Designing a minibinder against a Pseudonocardia DUF5335 protein

The target is a DUF5335 family protein from Pseudonocardia, or possibly one domain of it.

Target sequence: MSESGAKSAHDDWRRTLDQLTAEHLGDKVTIELVDPTLGHQHEAEQKPFAYANYDHKDDVVIVAVGQDSPDEPILRHMVWHPKEINVADDPSLPPAFRVVEPDGTTTLVTFFHQTVPA

The starting binder, 63 residues long: PIFDVIQHLVSPKGKVKKRRVEIEIPPEELERMIREGAEVQFGRRRHRFELIDGELHAIYVRQ

The site centers on the target strand from Ile74 to Trp80, with Pro73 just before it, a second strand around Glu43, and a loop bearing Asp35 and Leu38. The binder's second strand pairs backbone to backbone with target Ile74 and Arg76. All structures here are modeled, so every effect on binding is a prediction rather than a measurement. Each trial modifies the best design so far, called the reference.

1. R44Y replaces a binder loop arginine that lies against target His42 and forms a salt bridge with Glu45. The variant is predicted to bind more weakly. Tyrosine touches both residues and hydrogen-bonds to Glu45, probably a poor substitute for the charge pair.

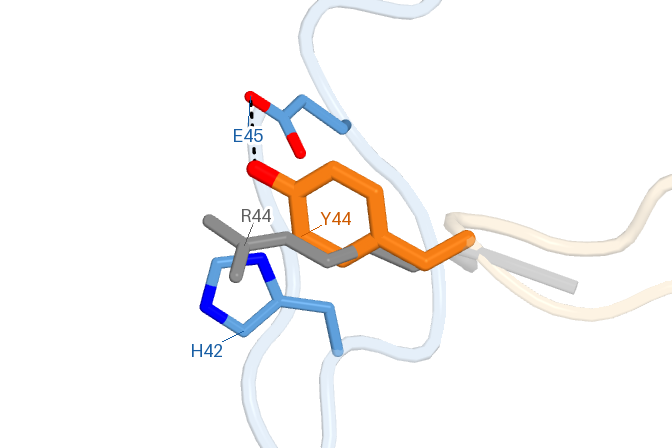
R44Y beside target His42 and Glu45, with the old side chain gray, the new one orange and target residues blue. Only one of the repeated predictions is pictured each time, with dashes for its possible hydrogen bonds; the description keeps to bonds found in a majority of the models.

2. S11K, R19E and I25V alter binder residues that touch target Leu38, Leu33 and Pro73, respectively. The predicted effect is strongly negative. No reliable binding arrangement emerges, and the blame cannot be assigned to one replacement.

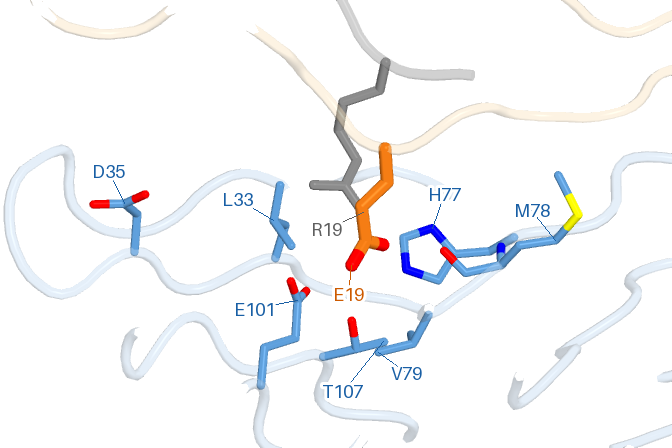
R19E among target residues including Leu33, Asp35, Met78 and Glu101.

3. V21H replaces a valine in the binder's second strand that rests on target Leu75. This design is predicted to bind better and becomes the reference. Histidine sits against target His77, which may suit a polar neighbor, although binder Gln7 loses its hydrogen bond to target Glu43.

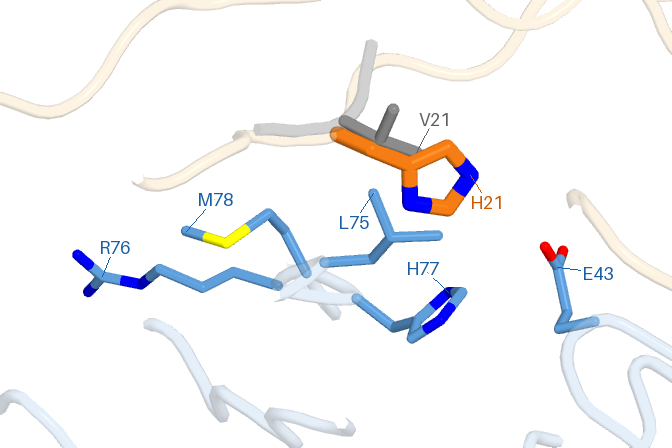
V21H with target Glu43 and Leu75 through Met78.

4. H21W, E22Q and G43S come together. Binder His21 touches target His77, Glu22 forms a salt bridge with target Arg76, and Gly43 pairs with the backbone of target Glu43. The predicted effect is negative. Tryptophan spreads over target Leu75 to His77, Gln22 trades the salt bridge for a hydrogen bond, and Ser43 bonds to the backbone of target His42 instead. Losing glycine's pairing is one possible cause among several.

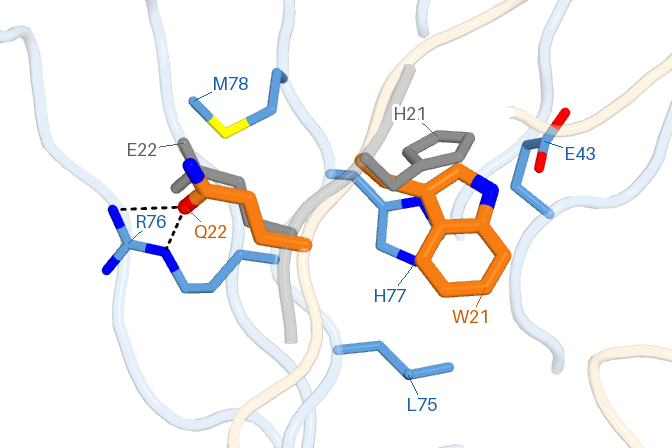
E22Q and H21W with target Glu43 and Leu75 through Met78.

5. I23F enlarges a binder strand residue touching target Pro73 and Leu75. It is predicted to be harmless, but the reference stays. Phenylalanine keeps only Pro73, and hydrogen bonds come and go elsewhere, so the ring seems to add little.

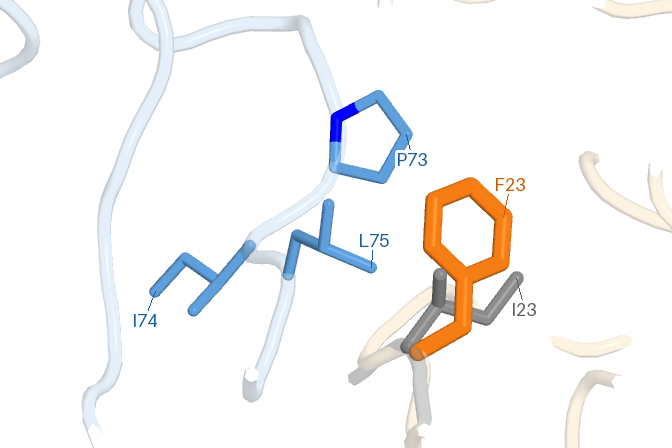
I23F beside target Pro73, Ile74 and Leu75.

6. H21Q replaces the binder histidine lying against target His77. The variant is predicted to bind far worse. It cannot be placed confidently on the target, so contacts offer no explanation, but polarity alone appears insufficient here.

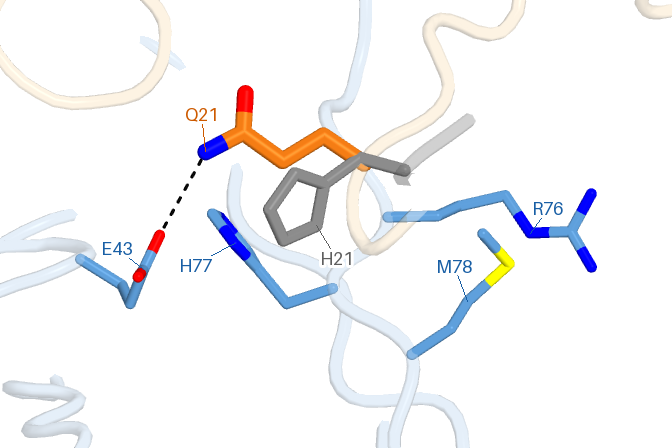
H21Q with target Glu43, Arg76, His77 and Met78.

7. R20E reverses the charge of a binder strand residue that only grazes target Met78. The replacement is predicted to be very harmful. No dependable complex results; repulsion from this acidic target is a plausible cause.

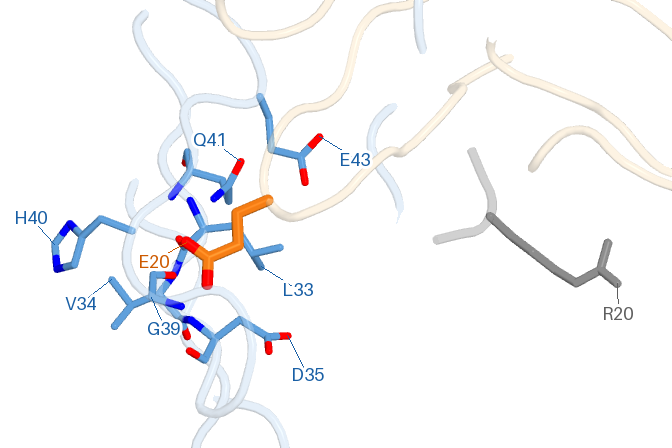
R20E laid onto the earlier design's pose, near target Leu33, Asp35 and Glu43.

8. I2Y, K17F and R20I change binder Ile2, which brushes target Arg76; Lys17, which touches target Leu38 and pairs its charge with Asp35; and Arg20, which skims target Met78. Predicted binding is about the same, and the reference stands. Tyr2 settles on Arg76, Phe17 gives up the salt bridge and lies on target Thr37 and Leu38, and the Ile20 backbone bonds to target Trp80. Gains and losses may cancel.

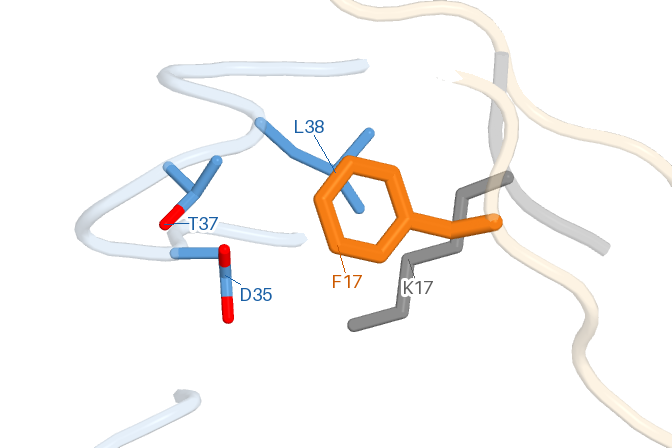
K17F with target Asp35, Thr37 and Leu38.

9. R20F alone replaces the binder arginine at the fringe of target Met78. The predicted effect is neutral, and it is not kept. The new hydrogen bond to target Trp80 uses the backbone. Since the positive charge seems dispensable, glutamate's negative charge was probably the trouble in trial 7.

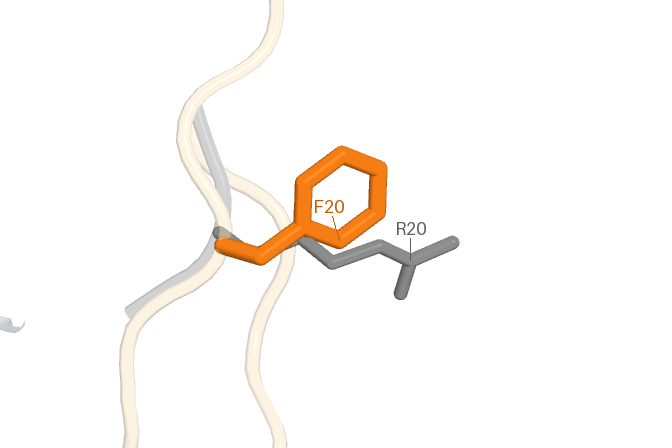
R20F, with no target residue close enough to be drawn.

10. I23L, E29Q and R45A change binder Ile23, on target Pro73 and Leu75, and two residues without lasting target contacts, helix Glu29 and strand Arg45. The combination is predicted to bind far more tightly, and all three carry forward. Leu23 rests on Pro73, Gln29 hydrogen-bonds to the backbone of target Asp71, and Ala45 still lacks a steady partner. The bond from Gln7 to target Glu43 also returns. Removing a negative charge near Asp71 may help, but no replacement is tested alone.

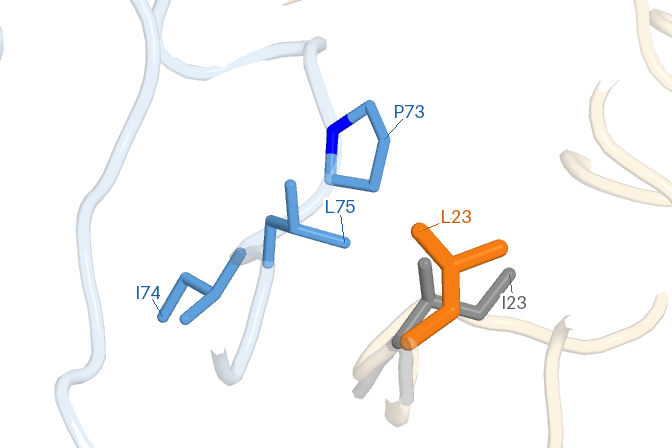
I23L beside target Pro73, Ile74 and Leu75.

11. S11L enlarges a serine in the binder's first strand that touches target Leu38. Binding is predicted to be much weaker. The binder shifts, leucine finds no stable contact, and Ile2, Gln7 and Leu9 on the same strand lose their partners. There may be room only for a small residue.

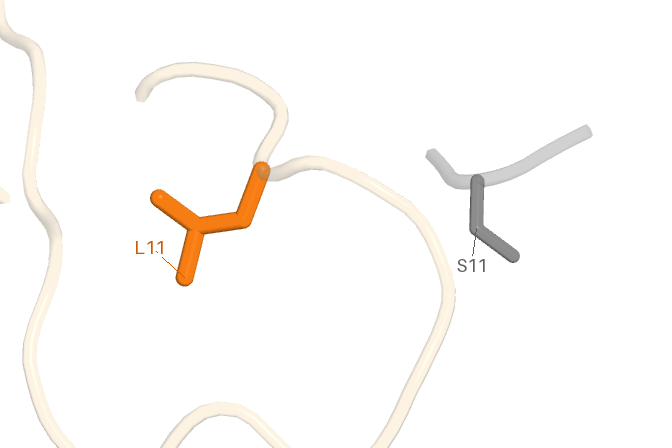
S11L, with the old binder laid onto the new pose and no target residue close enough to be drawn.

12. E22N shortens and neutralizes the binder glutamate that lies on target Arg76 and Met78, salt-bridged to the former. The predicted effect is positive, giving a new reference. Asparagine keeps the backbone pairing and both contacts, and hydrogen-bonds to Arg76, while binder Met33 reaches target Pro73. Shedding negative charge against an acidic target may outweigh the salt bridge.

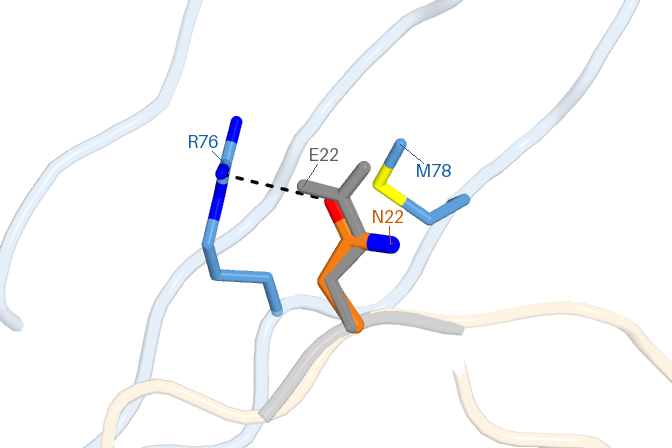
E22N with target Arg76 and Met78.

13. V16M replaces a binder strand valine in glancing contact with target Leu38. It is predicted to be very harmful. Methionine engages Leu38 no more closely, while binder Gln7 and Phe49 lose target Glu43 and Pro73. Local contacts do not explain this; perhaps β-branched valine steadies the strand.

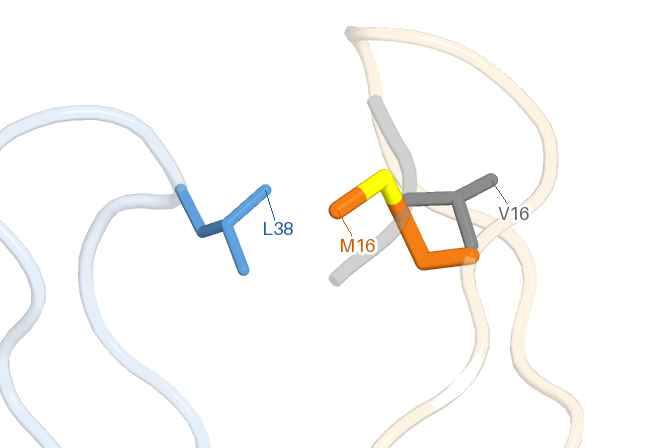
V16M near target Leu38.

14. R19D replaces a binder arginine that now lies on target Leu33, bonds to the Met78 backbone and forms a salt bridge with Glu101. The variant is predicted to bind far more weakly. Aspartate makes only a backbone hydrogen bond to target Trp80. Binder Arg20 takes over Glu101, apparently without making up for the long, positive side chain at 19.

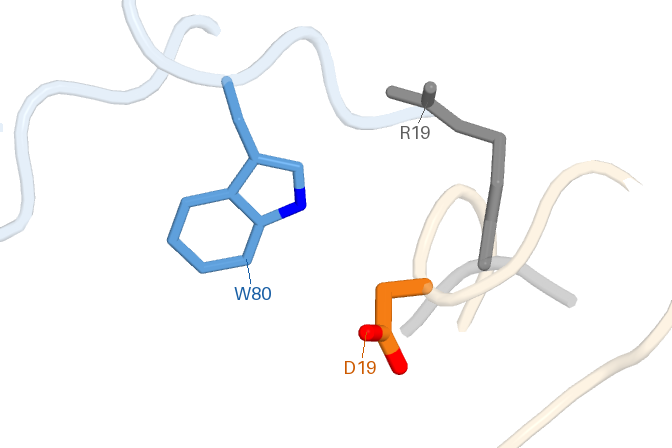
R19D near target Trp80, with the old binder laid onto the new pose.

15. H21N replaces the binder histidine that now touches target Leu75, His77 and Met78 and bonds to the Met78 backbone. The replacement is predicted to be helpful and joins the reference. Asparagine retains the His77 contact and the hydrogen bond, suggesting that a compact polar group does the job with less bulk.

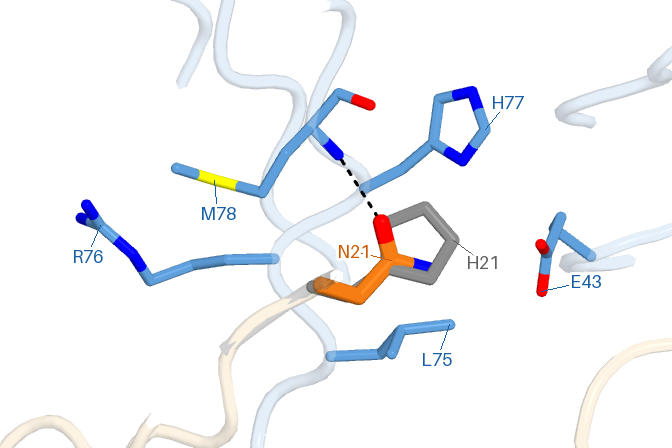
H21N with target Glu43 and Leu75 through Met78.

16. K15H changes a binder strand lysine that scarcely reaches target Thr37 and Leu38. Predicted binding hardly changes, so lysine stays. Histidine rests on Thr37, an edge contact that seems to matter little.

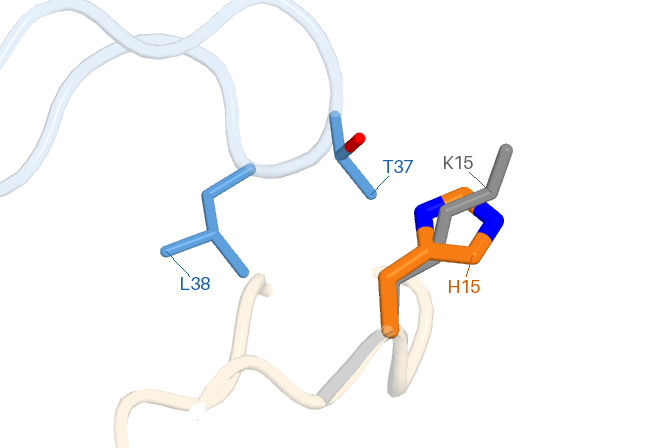
K15H beside target Thr37 and Leu38.

17. N22Y replaces the binder asparagine that hydrogen-bonds to target Arg76 and touches Met78. The design is predicted to bind much worse. Tyrosine keeps the backbone pairing and Met78 but loses the side-chain interactions with Arg76. The binder moves and sheds first-strand contacts with target Leu38 and Glu43, possibly to accommodate the ring.

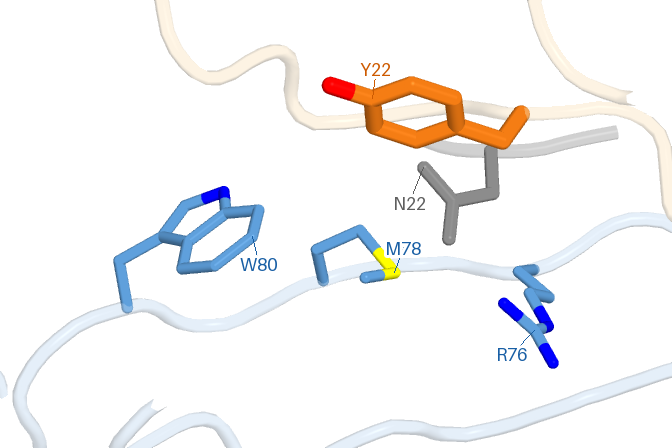
N22Y with target Arg76, Met78 and Trp80.

18. N21D puts an acid in place of the binder amide that touches target His77 and bonds to the Met78 backbone. The predicted effect is strongly negative. Both contacts persist, but the new charge sits near target Glu43, which loses its bond to binder Gln7. With shape nearly unchanged, repulsion is the likely reason.

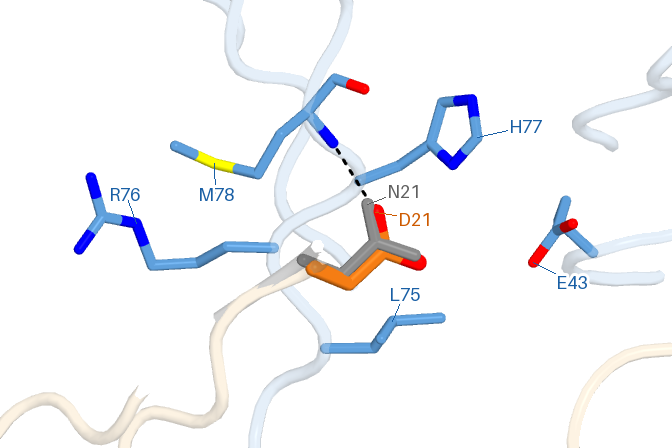
N21D with target Glu43 and Leu75 through Met78.

The best design comes from trial 15 and is predicted to bind far better than the start. It carries V21N, E22N, I23L, E29Q and R45A.

Final sequence: PIFDVIQHLVSPKGKVKKRRNNLEIPPEQLERMIREGAEVQFGRARHRFELIDGELHAIYVRQ

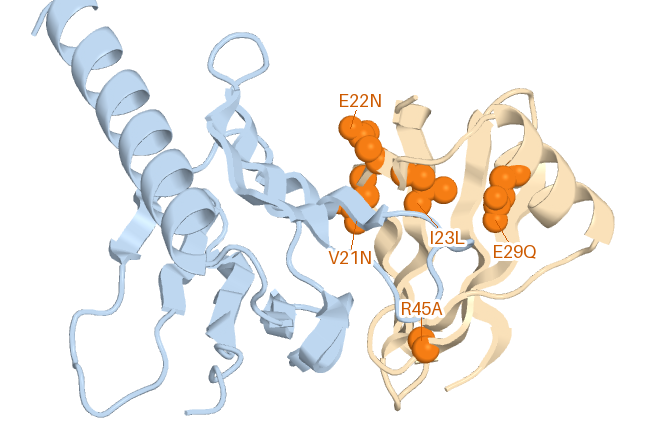
The final complex, with the target pale blue, the binder pale orange and side chains that differ from the start as orange spheres.

The predictions favor a binder strand paired with target Ile74 and Arg76, carrying compact, neutral, polar side chains at 21 and 22; asparagine does best of those tried at both. They favor keeping Arg19 for target Glu101, Arg44 for target Glu45, a small serine at 11 beside target Leu38, and valine at 16. Hydrophobic binder residues 23, 25, 33 and 49 surround target Pro73, and Gln29 reaches target Asp71, though Leu23, Gln29 and Ala45 are supported only as a group. The predictions disfavor acids at binder positions 19 to 21, bulky residues at 11 or 22, methionine at 16 and glutamine at 21.